Interviewer: This site on adenylate kinase from Pseudomonadota mixes greasy side chains with charged ones and exposed backbone. A binder has to cover the nonpolar patch while compensating any polar groups it takes away from water. Our starting point is a 68-residue minibinder.

The target sequence: MDLTRTLVIGNSGSGKSWLAERIAVHSGAAYVDLDLIHWLPGGYDVARERSEAIRLVQLAAEADRWVIEGIYGWLVNEVLADASALFWLCLDESECVANIRRRGVRRNGSLEAFDALQEWTTTYRSRTGSSSYVAHRTIFDRFSGDKKILLSRDAVTEFVGQLPL

The starting binder: MIKDIIILILIILEKFHPDKYEEFAKKLKEAEGDPEKAKKVLKKIIEFLKNRNKTLHNFYEKLLKKLD

How do the two meet?

Designer: All the structures and shifts in binding here are computed, not measured. Binder helix 1 lays I7, L8 and I11 against target L56, L59 and L36, respectively. A binder loop passes target G28 and A30, and helix 4 brings F59 and K62 up to target E62, A63 and D64. Each mutant changes the binder and is compared with the parent, the best design so far.

Interviewer: Does D4Q/K62L strengthen binding to the target?

Designer: No, predicted binding gets much weaker. In helix 1, Q4 still touches target R55 but loses the salt bridge to it. In helix 4, L62 gives up lysine's salt bridge with target D64 and hydrogen bond to the E62 backbone. Binder T55 and N58 lose hydrogen bonds too. Shedding so much polar pairing probably hurts, though the blame can't be divided between the changes.

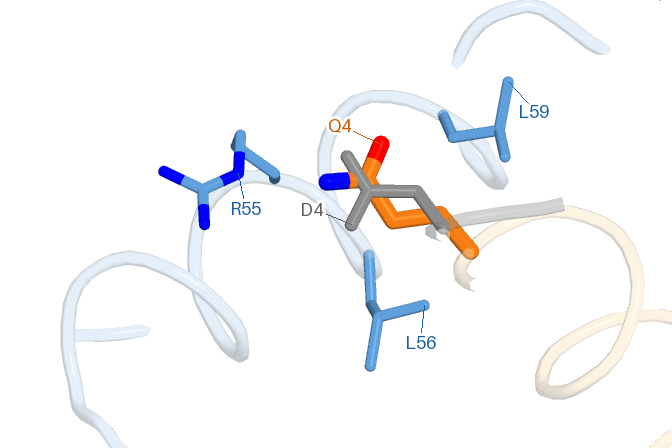
D4Q is shown with the old side chain gray, the new one orange, and target R55, L56 and L59 blue. Each close-up shows one of several predicted models, with close polar atoms joined by dashes; the discussion ignores those that don't recur across predictions.

Interviewer: K3E would impair recognition of the target. True?

Designer: True, recognition is predicted to suffer. K3 in helix 1 only grazes target E52, and E3 has no lasting contact, but binder D4 now lies near E52. Adding another acid to this acidic corner may be unfavorable.

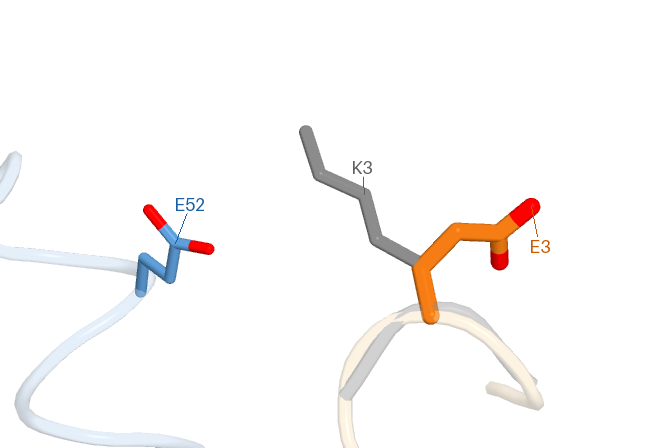
K3E is shown with target E52.

Interviewer: Describe the binding consequence of D4E/N58F.

Designer: Decline, as predicted binding goes. E4 keeps the salt bridge with target R55 but approaches the like charge of E52. In helix 4, F58 merely brushes target D64, where asparagine makes a hydrogen bond. Either cost might outweigh a new salt bridge from binder K3 to target E52.

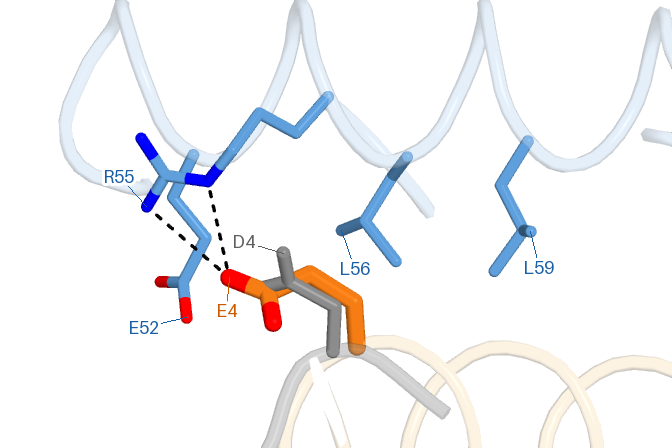
D4E is shown with target E52, R55, L56 and L59.

Interviewer: What's the effect of I7H/F59V on binding?

Designer: Negative, and strongly so in the prediction. In the parent, I7 rests against target E52 and L56, and F59 against E62 and A63. The mutant can't be placed reliably, so there are no new contacts to read. A more polar residue on one helix and a smaller one on the other may undermine packing.

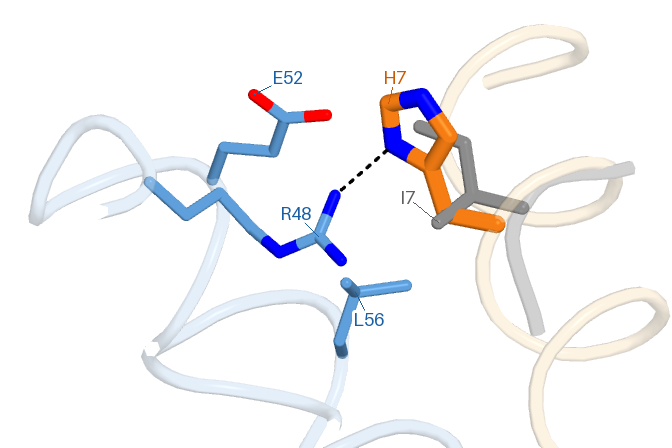
I7H is shown with target R48, E52 and L56.

Interviewer: Is D4E/L63F bad news for binding?

Designer: Yes, the prediction is bad news. E4 again pairs with target R55 while approaching E52, and binder K15 loses touch with target L36. In helix 4, F63 meets target L59 just as leucine does. D4E has now appeared in two poorer mutants, which is suggestive, but never alone.

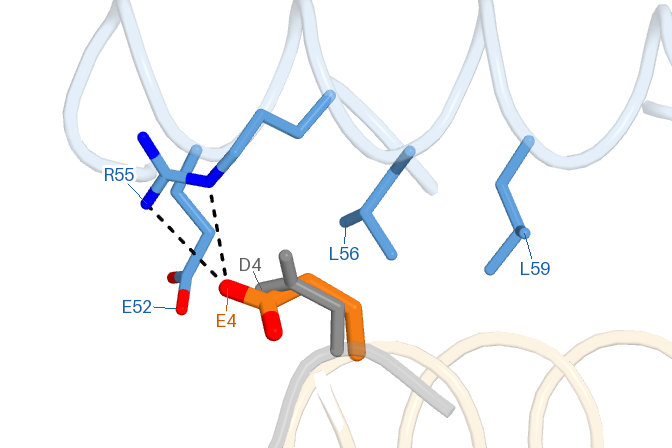
D4E is shown beside target E52, R55, L56 and L59.

Interviewer: So if I introduce L56I, does binding go down?

Designer: No, predicted binding goes up. This binder loop residue keeps its contact with target A30 and adds A29. Isoleucine is the same size as leucine but branches nearer the backbone, which may fit this edge of the target better. The L56I mutant becomes the parent.

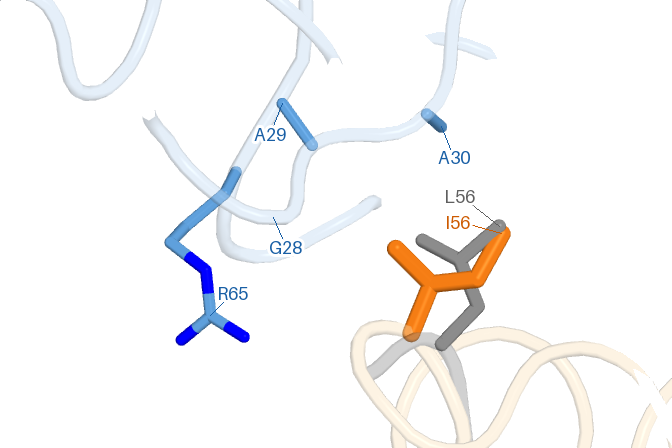
L56I is shown with target G28, A29, A30 and R65.

Interviewer: Does I7L/L63R strengthen binding?

Designer: No, it is predicted to get far weaker. L7 keeps the contact with target L56 and adds E52. R63 trades nonpolar contact with target L59 for a salt bridge with E62, while binder K62 loses its bonds to target E62 and D64. New salt bridges appear elsewhere too, but apparently can't make up for what is disturbed.

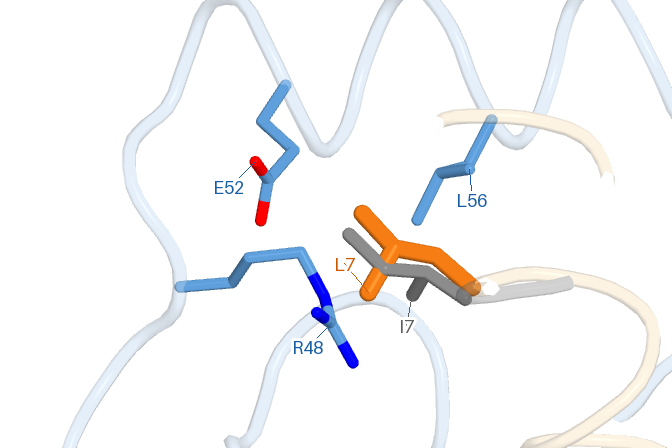
I7L is shown with target R48, E52 and L56.

Interviewer: L8V/K62R would impair recognition. True?

Designer: Not true; recognition is expected to improve. V8 keeps target L59 and A60 and adds L56, while binder I11 gains target V32 and binder I12 gains A30. Perhaps the smaller valine lets helix 1 settle closer. R62 preserves lysine's bonds to target D64 and the E62 backbone. Neither change can claim the credit alone, and both carry forward.

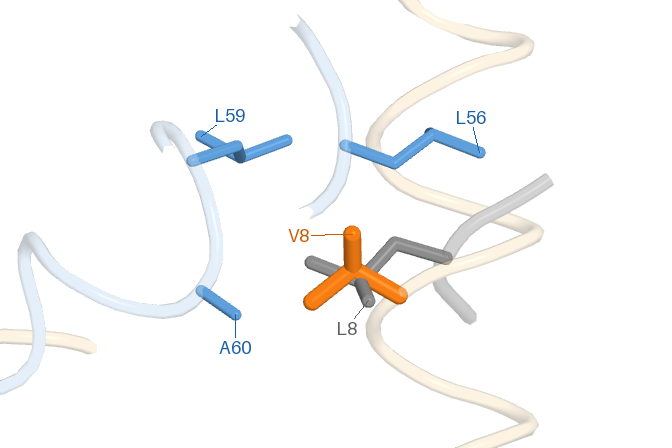
L8V is shown with target L56, L59 and A60.

Interviewer: Give me a verdict on the binding consequence of I56V/L63F.

Designer: Decline, and a large predicted one. In this parent, I56 touches target A30, D64 and R65, whereas the shorter valine retains only R65. Binder I12 also loses A30. F63 makes fuller contact with target L59 than leucine does, so a looser loop is a plausible cause, though the bulky ring may contribute.

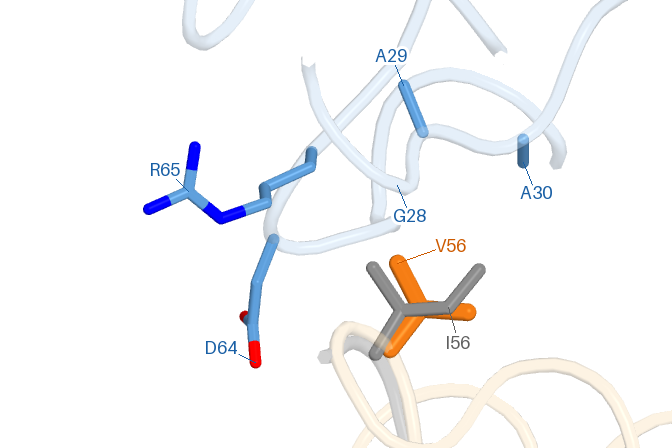
I56V is shown with target G28, A29, A30, D64 and R65.

Interviewer: What's the effect of F59Y?

Designer: Neutral, by the prediction. The ring still lies against target E62 and A63. A hydrogen bond to the backbone of target L59 appears, while one from the binder's backbone to D64 disappears, possibly an even trade. The parent keeps F59.

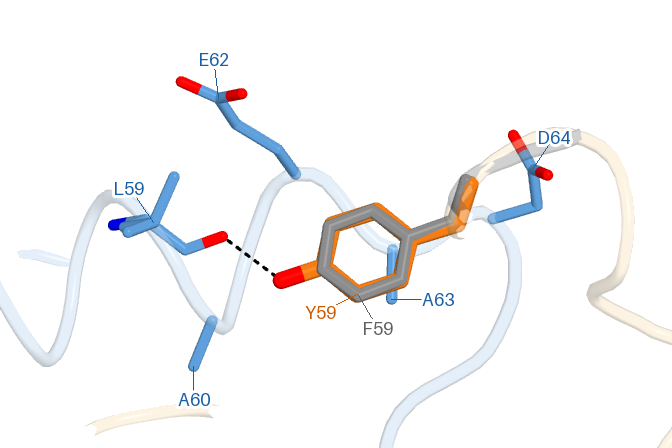
F59Y is shown with target L59, A60, E62, A63 and D64.

Interviewer: Would K3Q/F59M be bad news for binding?

Designer: Yes, very bad news for predicted binding. No dependable arrangement of the complex emerges. K3 has no stable contact in the parent, whereas F59 sits against target E62 and A63. I suspect the swap of a flat ring for flexible methionine, but this mutant doesn't isolate it.

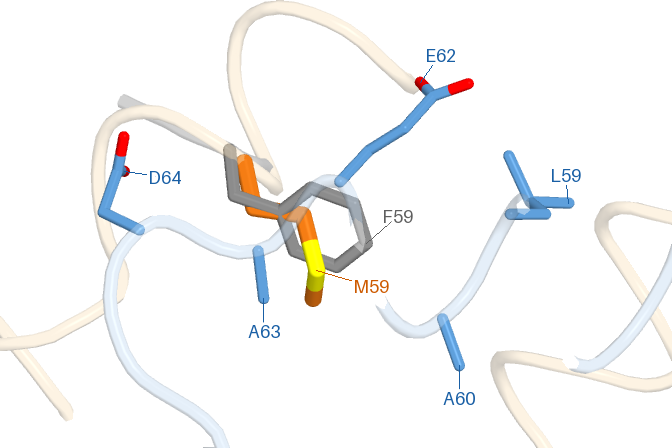
F59M, with the mutant laid onto the parent's pose, is shown with target L59, A60, E62, A63 and D64.

Interviewer: If I introduce K15M/T55E, does binding go down?

Designer: Yes, computed binding drops. M15 in helix 1 stays against target Y31 but loses lysine's salt bridge with E21. In the loop, E55 keeps threonine's contacts with target G28 and R65 and adds a salt bridge to R65. Binder I11 also loses target I37. The new charge pair seems insufficient to offset the losses.

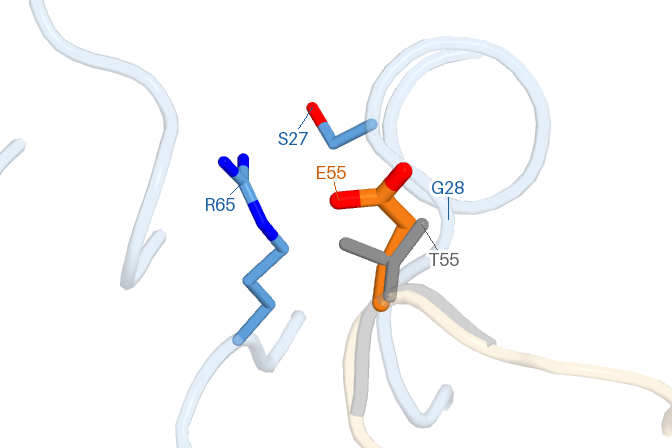
T55E is shown with target S27, G28 and R65.

Interviewer: Does N53Q/I56N strengthen binding?

Designer: Yes, it strengthens predicted binding. The longer Q53 moves its hydrogen bond from the backbone of target G28 to that of A29, and touches A30. N56 replaces some of isoleucine's packing with hydrogen bonds to the backbone of target D64 and R65. Amides can both donate and accept hydrogen bonds, which probably suits this exposed backbone. Binder T55 also bonds to target G28, and binder K15 switches its salt bridge from E21 to D33. Both changes join the parent, their separate shares unknown.

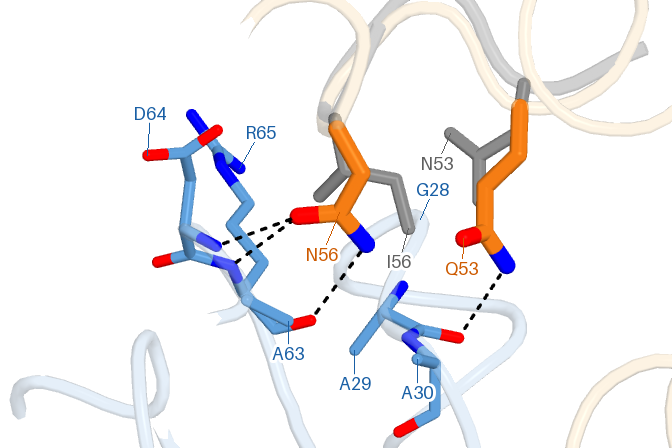
I56N and N53Q are shown with target G28, A29, A30, A63, D64 and R65.

Interviewer: On this parent, F59Y would impair recognition. True?

Designer: Not true; modelled recognition stays steady. Y59 again bonds to the backbone of target L59, this time keeping the D64 bond as well as the packing. The contacts don't explain why the extra bond brings no gain. F59 stays.

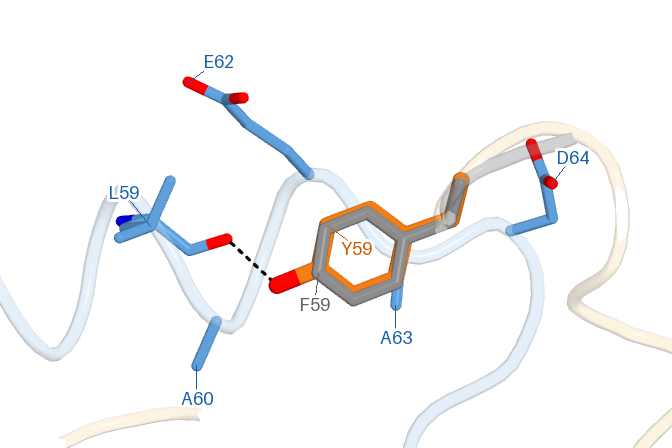
F59Y is shown beside target L59, A60, E62, A63 and D64.

Interviewer: What is the binding consequence of K15R?

Designer: None, or nearly none, is predicted. Arginine keeps the contact with target Y31 and forms salt bridges with both E21 and D33, where lysine pairs only with D33. Surface charge pairs compete with water, so another may add little. The parent keeps K15.

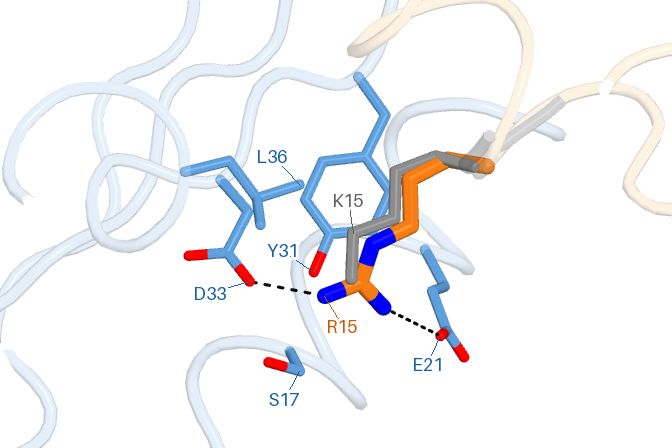
K15R is shown with target S17, E21, Y31, D33 and L36.

Interviewer: And the effect of V8L/N56K?

Designer: Negative, the prediction says. K56 gives up asparagine's hydrogen bonds to target D64 and R65 and bonds backbone to backbone with G28. L8 loses target L56, and the binder shifts, with its I11 and I12 losing target V32 and A30. Either extra bulk in the helix or the missing loop amide could be responsible.

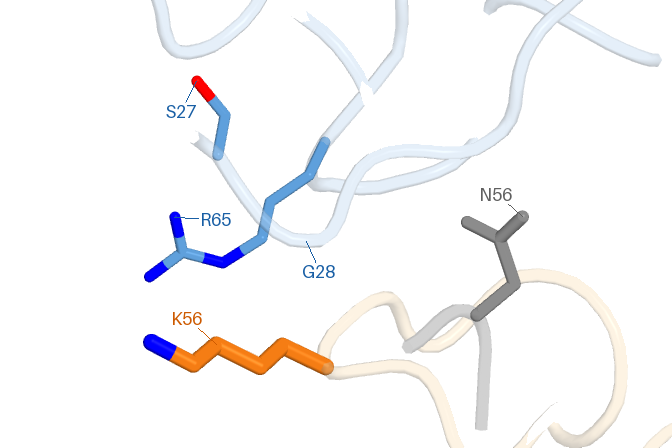
N56K, with the old binder laid onto the new pose, is shown with target S27, G28 and R65.

Interviewer: Is I7R/F59Y bad news for binding?

Designer: No, it is predicted to be neither good nor bad. R7 keeps isoleucine's contact with target L56 and gains a salt bridge with E52, but approaches the positive R48, so attraction and repulsion may cancel. Y59 trades the bond to target D64 for one to the L59 backbone. Neither change is kept.

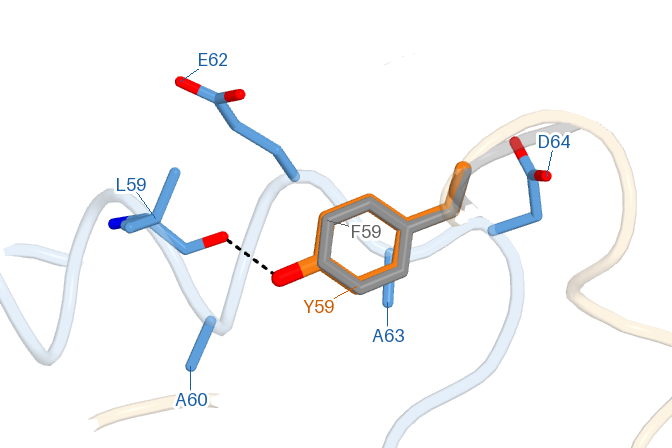
F59Y is shown near target L59, A60, E62, A63 and D64.

Interviewer: So if I introduce D4S, does binding go down?

Designer: No, it is expected to hold steady. Serine only skims target L56 and L59. It loses aspartate's salt bridge with target R55 but also escapes the like charge of E52, perhaps a balanced exchange. D4 stays.

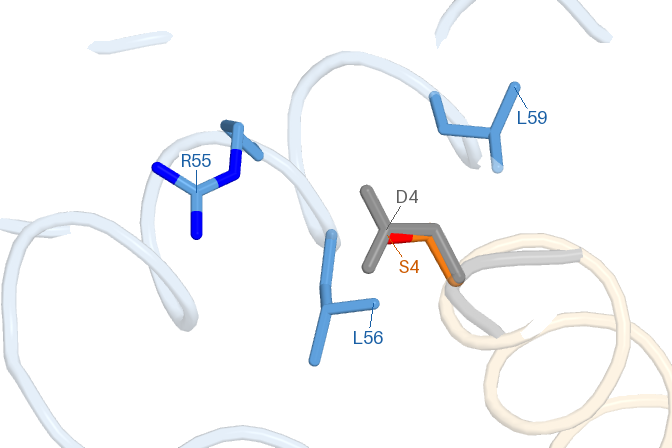
D4S is shown with target R55, L56 and L59.

Interviewer: Which design comes out best overall?

Designer: The one carrying L8V/N53Q/L56N/K62R relative to the start. It is predicted to bind far better than the starting binder, and its interface is modelled with confidence.

Its sequence: MIKDIIIVILIILEKFHPDKYEEFAKKLKEAEGDPEKAKKVLKKIIEFLKNRQKTNHNFYERLLKKLD

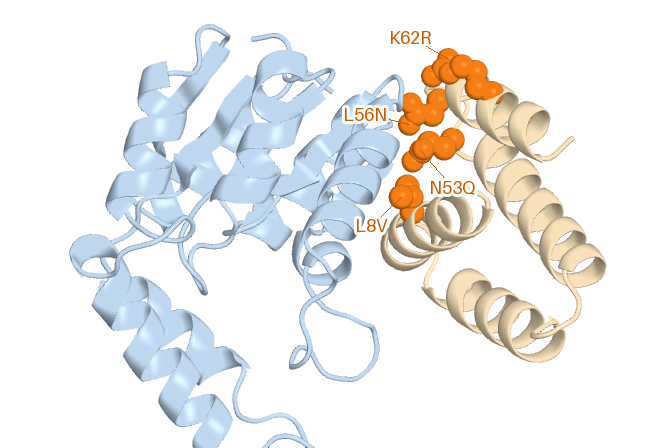
The whole final complex is shown with the target pale blue, the binder pale orange, and side chains that differ from the start as orange spheres.

Interviewer: What does this target want from a binder?

Designer: The predictions favor a nonpolar face on helix 1, with a compact V8 against target L56, L59 and A60, I11 against V32, L36 and I37, and I12 against A30. At its edges, binder position 15 takes lysine or arginine near target D33, position 4 tolerates serine, and position 7 tolerates arginine, at least alongside F59Y.

In the binder loop, they favor neutral hydrogen-bonding residues, with Q53, T55 and N56 engaging the target's backbone. On helix 4, they favor phenylalanine or tyrosine at 59, and a positive side chain at 62 that reaches both target D64 and the E62 backbone.

They disfavor an acid at binder position 3. Mutants that lose the ring at 59 or the charge at 15 or 62, put valine or lysine at 56, or replace L63 with phenylalanine or arginine also fare worse, though each carries a second change. An added salt bridge or hydrogen bond is no guarantee of better predicted binding, especially when it costs contacts already in place.